Substitutions in an antibody Fv against a CoA-binding domain-containing protein

Target, a CoA-binding domain-containing protein: MYGDEAAVRKILTGLGDTWAIVGLSSNQRRAAYGVAEVLQRYGKRVVPVHPKAETVHGEQGYASLADIPFDVDVVDVFVNSDLAGAVADEAVSKGAKAVWFQLDVIDEAAYDRTRAAGLEMVMDRCPAIEIPRLG

Starting Fv, with VH and VL each numbered sequentially: VH: QVQLQESGPGLVEPSGTLSLTCAVSGGSFDYFSTETWVRQTPGTGLEWIGEIFNNGYINYNPSLKSRVTISVDKSKNQFSLKLSSVIAADTAAYYCARHNLLPPDSDYWGQGTLVTVSS VL: DIQMTQSPSSLSASVGDRVSITCRASQNAYNFRNWYQQKPGKAPKLLINAVRKLQSGVPSRVSGSGSGTDFTLTISSLQSEDFATYYCQQYDDKTVTFGQGTKVEIK

All structures and binding outcomes below came from computation, and none was measured.

1. With VH L102R/VL D92Y made, binding was predicted to be far poorer than for the starting design. VH Leu102 had rested lightly against target Ala31, Val35, Leu103 and Cys126, and VL Asp92 had grazed target Arg30. The variant could not be placed reliably on the target. A charged arginine plausibly suited that nonpolar patch poorly, although neither substitution was tested alone.

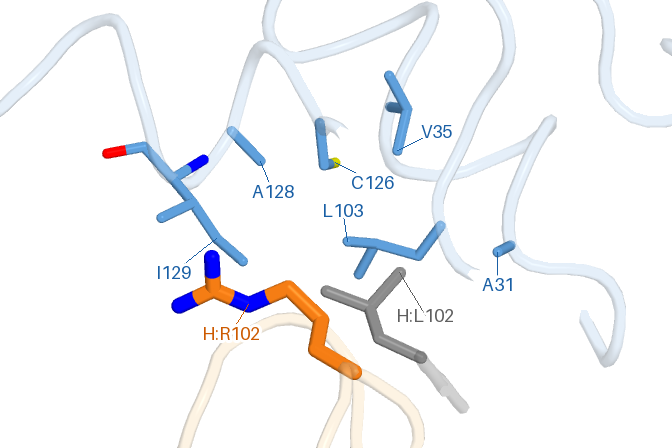
VH L102R overlaid on the earlier pose near target Ala31, Val35, Leu103 and Cys126, with the old side chain gray, the new one orange and target residues blue. Each close-up shows one of several predicted models, with close polar atoms joined by dashes; the discussion ignores those that don't recur across predictions.

2. With VH N55D/L102I, the binder was expected to bind far less tightly. VH Asn55 had hydrogen-bonded to target Gln28, and aspartate replaced its amide with a charged group that can only accept hydrogen bonds. Isoleucine kept VH 102 hydrophobic but moved the branch closer to the backbone. No dependable pose emerged to show which mattered.

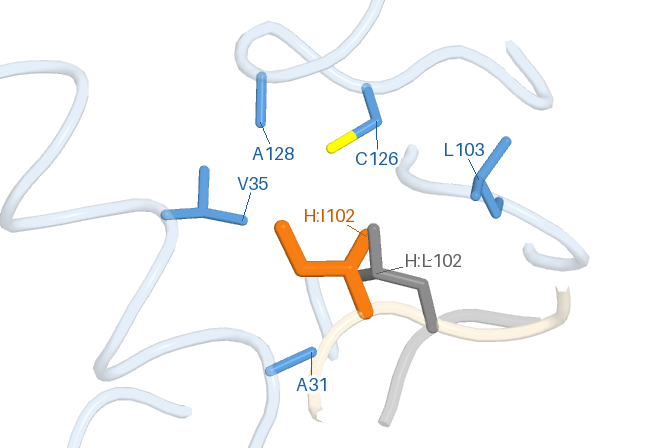
VH L102I beside target Ala31, Val35, Leu103, Cys126 and Ala128.

3. VH L101F/L102D/VL V96G, compared with the running best, produced far looser predicted binding. VH Leu101 had packed against target Arg29, which VL Val96 also brushed. The variant's placement was uncertain. Added bulk and a possible gap around Arg29, or a carboxylate facing the nonpolar patch, could each have contributed.

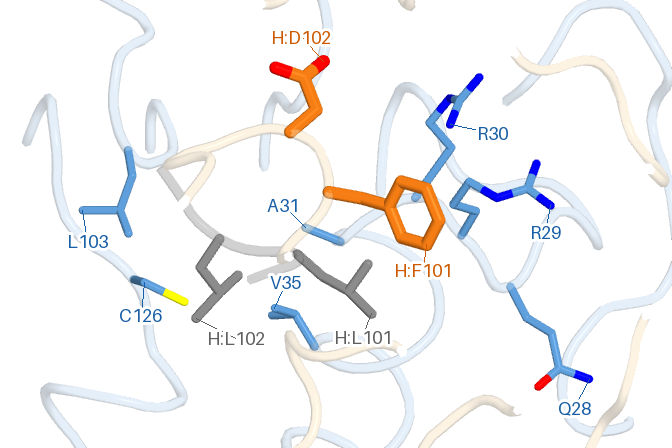
VH L101F/L102D overlaid on the earlier pose near target Arg29, Ala31, Val35 and Leu103.

4. After VH Y57D/VL D92Y/D93M, the predicted affinity was lower. VH Asp57 still packed against target Gln28 and added a hydrogen bond to it. VL Tyr92 made a backbone hydrogen bond with target Asn27, VL Met93 kept the one with target Arg29, and VH Tyr31 gained packing against target Glu37. These contacts did not explain the decline.

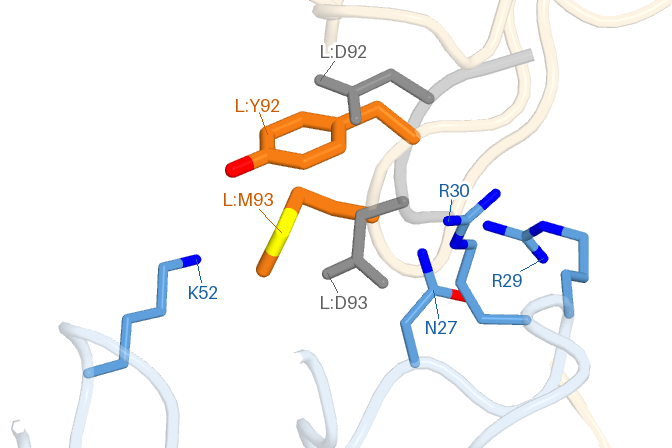
VL D92Y/D93M with target Asn27, Arg29, Arg30 and Lys52.

5. If VL Y91Q/D93L was made, binding was expected to be much poorer. Both original residues had formed backbone hydrogen bonds with target Arg29, and VL Tyr91 had also packed against it. The complex could no longer be modelled with confidence. Losing the aromatic ring may have removed support for the arginine, or either substitution may have shifted the CDR-L3 backbone.

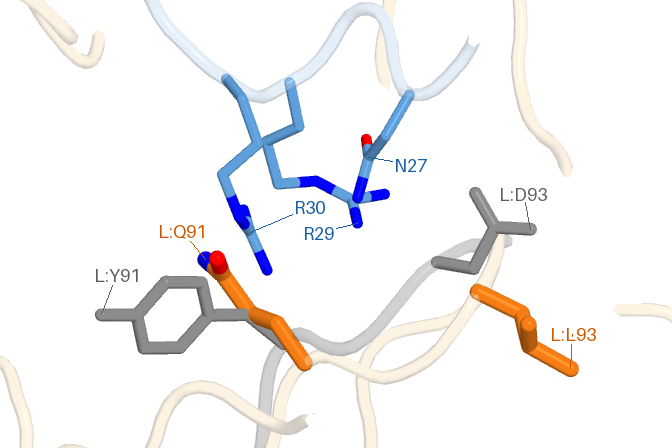
VL Y91Q/D93L overlaid on the earlier pose near target Asn27, Arg29 and Arg30.

6. With VH N55D/VL K53I, the binder was expected to bind much less tightly. The substitutions altered the hydrogen-bond partner of target Gln28 and removed the lysine that had formed a salt bridge with target Asp104. No trustworthy pose resulted. VH N55D had now appeared in two large losses, but never by itself.

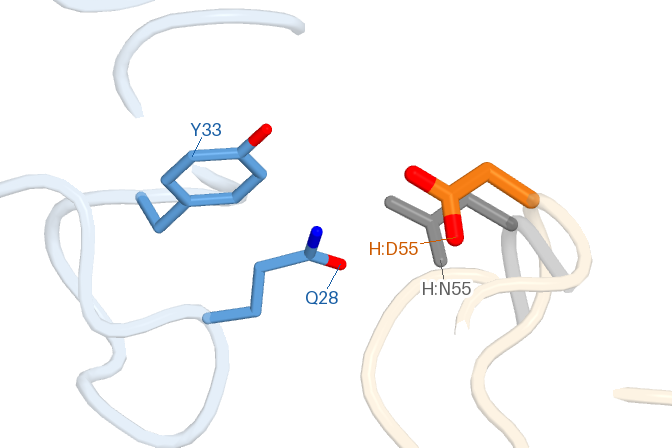
VH N55D with target Gln28 and Tyr33.

7. VH L102V, compared with the running best, produced far looser predicted binding. This substitution alone left the binding mode unresolved, although the leucine had made only light contact with target Ala31, Val35, Leu103 and Cys126. Valine is shorter and branches next to the backbone, so hydrophobicity was apparently not enough without the reach or shape of leucine.

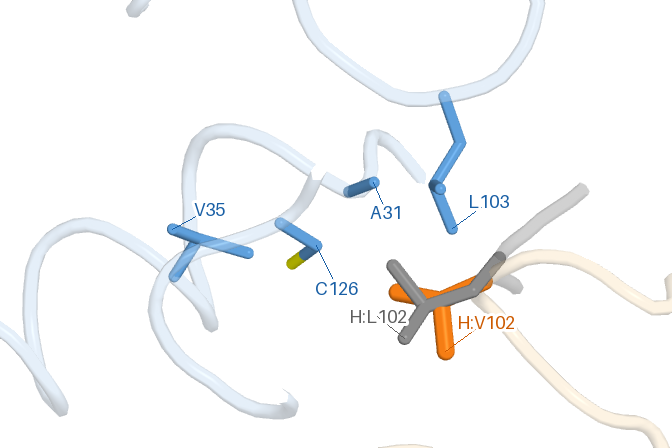
VH L102V facing target Ala31, Val35, Leu103 and Cys126.

8. After VH L102P/VL T95V, the computed affinity was far lower. Proline shortened the side chain facing the nonpolar patch and restricted the CDR-H3 backbone, while valine removed the hydroxyl from a VL residue at the fringe of target Arg29. No reliable complex was obtained. The result fitted a need for VH Leu102, without clearing the VL substitution.

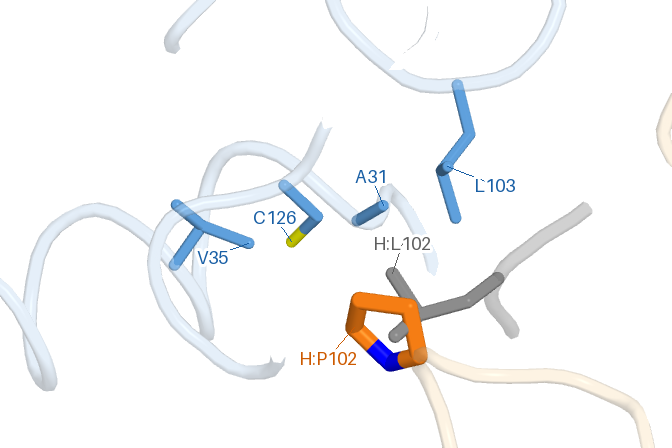
VH L102P beside target Ala31, Val35, Leu103 and Cys126.

9. If VH F32L/L101I was made, binding was predicted to be far poorer. VH Phe32 had covered target Gly34, Val35, Val38 and Ala128, all in helices, and VH Leu101 had lain against target Arg29. Leucine may have covered the helical surface less well than a flat ring, but the pose was too uncertain to tell. The starting design remained the running best.

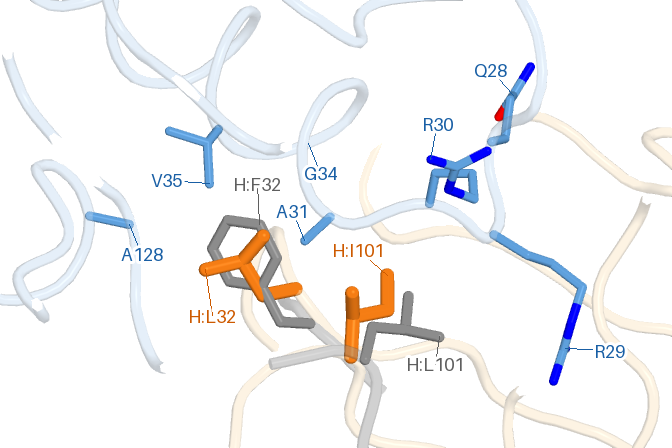
VH F32L/L101I with target Arg29, Gly34, Val35 and Ala128.

10. With VH P103R/VL F32D, the binder was expected to bind more tightly, and this variant became the running best. VL Phe32 had only packed against target Arg30, whereas aspartate kept that contact, formed a salt bridge with it and hydrogen-bonded to target Asn27. VH Arg103 retained the proline's packing with target Leu103 but not with Asp104. Elsewhere, VH Leu102 settled against target Cys126 and VL Tyr30 against target His50 and Lys52, while VH Phe32 lost target Val38. The new charge pair was a plausible source of the gain, though it was not isolated.

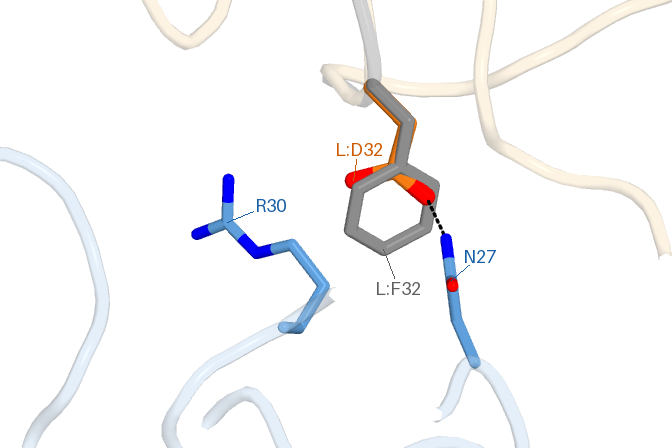
VL F32D with target Asn27 and Arg30, the earlier binder overlaid on the new pose.

11. VH F53S/Y57E/R103K, compared with the running best, produced looser predicted binding. VH Phe53 had packed against target Gln28 and Arg29, but serine only just reached Gln28. VH Glu57 stayed against Gln28, and VH Lys103 lost the arginine's contact with target Leu103. The lost packing probably outweighed a new contact between VH Leu101 and target Ala31.

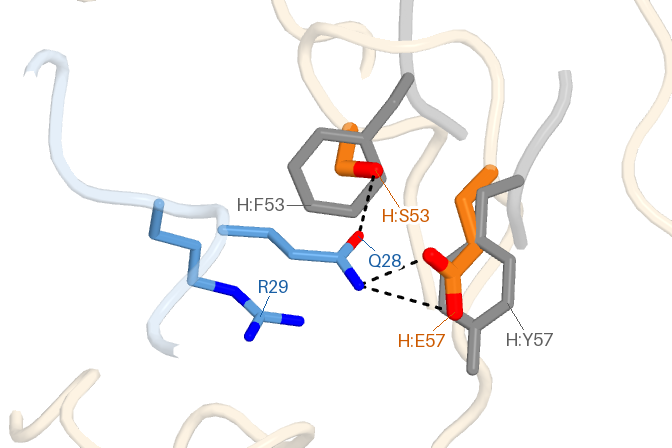
VH F53S/Y57E with target Gln28 and Arg29.

12. After VH E51F/L102T/R103M, the predicted affinity was much lower. VH Glu51 had formed a salt bridge with target Arg29, VH Leu102 had packed against target Cys126 and Ile129, and VH Arg103 against target Leu103. The variant had no well-defined pose. Phenylalanine could not replace the charge pair, and threonine was short and polar for the nonpolar patch, so several causes were possible.

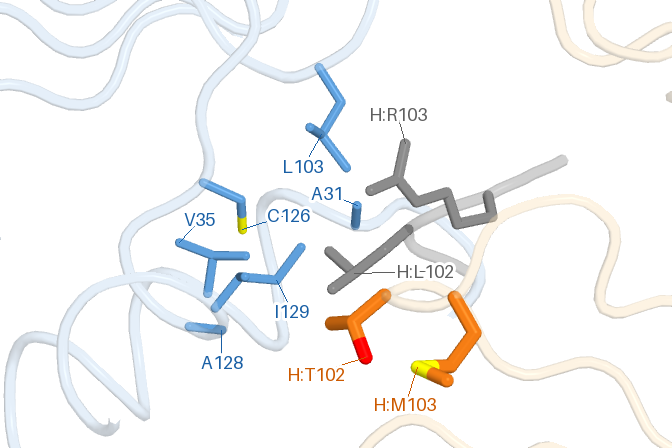
VH L102T/R103M near target Val35, Leu103, Cys126 and Ile129.

13. If VH Y31S/VL D32Q/K53Q was made, binding was expected to be far poorer. VH Tyr31 had packed against target Gly34, Val38 and Arg41 and hydrogen-bonded to Glu37 and Arg41, none of which serine maintained. VL Gln32 still lay against target Arg30 but lacked the salt bridge and the hydrogen bond to target Asn27. VL Lys53 had held no persistent contact in the running best, and glutamine only grazed target Asp104. VL Tyr30 also lost target His50 and Lys52, and VL Tyr91 lost its backbone bond with Asn27, although VL Asp93 gained packing there. Losses on both chains probably added up.

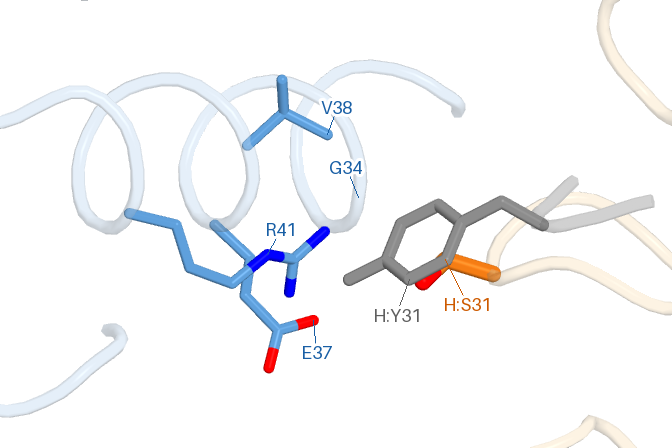
VH Y31S with target Gly34, Glu37, Val38 and Arg41.

14. With VH P104E, the binder was expected to bind more tightly, and the substitution was carried forward. Neither proline nor glutamate held a lasting target contact at this stage. However, neighbouring VH Arg103 gained a salt bridge with target Asp104, while VH Tyr31 lost its packing with target Val38. The benefit seemed indirect, perhaps because removing proline let CDR-H3 reposition the arginine.

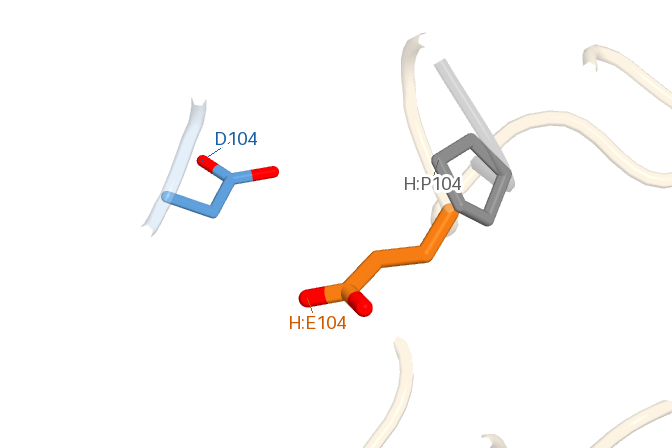
VH P104E with target Asp104.

15. VH F29I/F32W/VL R52S, compared with the running best, produced tighter predicted binding, and all three were kept. VH Trp32 preserved the packing against target Gly34, Val35 and Ala128 and regained Val38, consistent with a larger ring spanning more of the helical surface. VL Ser52 traded a salt bridge with target Asp82 for a hydrogen bond with target Asn80. VH 29 had no stable target contact before or after. The individual contributions were not separated.

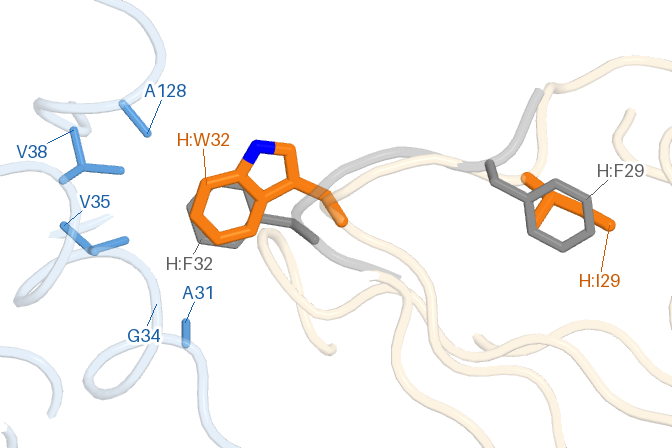
VH F29I/F32W with target Ala31, Gly34, Val35, Val38 and Ala128.

16. After VL V96Q, the predicted affinity was about the same, and valine was retained. Glutamine hydrogen-bonded to target Arg29 where valine had packed against it. That arginine also gained packing from VH Thr34 and His99 and a hydrogen bond with the histidine, but lost packing from VH Glu51 and backbone bonds with VL Tyr91 and Asp93. The exchanges appeared to cancel.

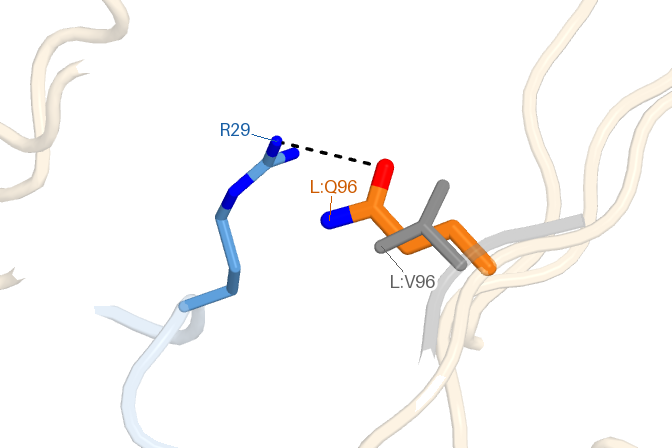
VL V96Q with target Arg29.

17. If VH L102A/VL S52R was made, binding was predicted to be poorer, and neither was kept. VH Ala102 lost the leucine's packing against target Ile129 and only skimmed target Ala31 and Leu103. VL Arg52 restored the salt bridge with target Asp82 in place of the Asn80 bond, and VL Asp32 lost packing with target Arg30. Either substitution could have contributed. The decline was milder than in earlier variants lacking VH Leu102, perhaps because the surrounding interface had improved.

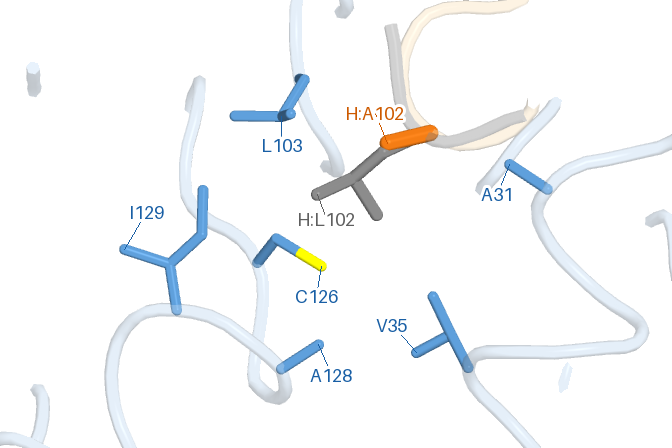
VH L102A near target Ala31, Val35, Leu103, Cys126 and Ile129.

The best design overall was variant 15, which carried VH F29I/F32W/P103R/P104E and VL F32D/R52S. Its interface was modelled with confidence, and it was predicted to bind far more tightly than the starting design.

Final Fv: VH: QVQLQESGPGLVEPSGTLSLTCAVSGGSIDYWSTETWVRQTPGTGLEWIGEIFNNGYINYNPSLKSRVTISVDKSKNQFSLKLSSVIAADTAAYYCARHNLLREDSDYWGQGTLVTVSS VL: DIQMTQSPSSLSASVGDRVSITCRASQNAYNDRNWYQQKPGKAPKLLINAVSKLQSGVPSRVSGSGSGTDFTLTISSLQSEDFATYYCQQYDDKTVTFGQGTKVEIK

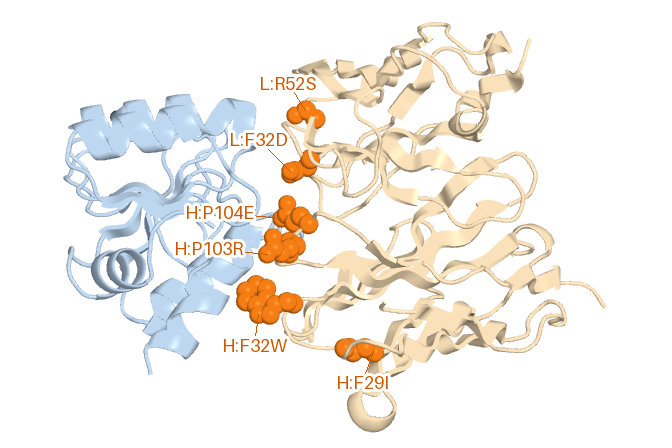
The whole final complex, with the target pale blue, the binder pale orange and side chains that differ from the start as orange spheres.

The predictions favored a binder that surrounded the target loop from Asn27 to Arg30 with acidic groups and packing side chains. Target Arg29 paired with VH Glu51, lay against VH Phe53, VH Leu101, VL Tyr91 and VL Val96, and hydrogen-bonded to the CDR-L3 backbone. Target Arg30 paired with VL Asp32 and, in the final model, with VH Glu104. Target Gln28 was held by the amide of VH Asn55 and the rings of VH Phe53 and Tyr57.

On the target helices, the predictions favored a large aromatic residue at VH 32 and leucine at VH 102. Acidic target residues were met by basic ones, with VH Arg103 pairing with Asp104 and Asp124, and VL Lys53 with Asp104. A small polar residue at VL 52 was compatible with target Asn80.

The clearest thing to avoid was replacing VH Leu102, since even valine alone caused a large predicted loss. On the weaker evidence of combined substitutions, the predictions also disfavored shrinking the aromatic residues at VH 31, 32 and 53 or VL 91, placing aspartate at VH 55, and removing the acidic partners of target Arg29 and Arg30.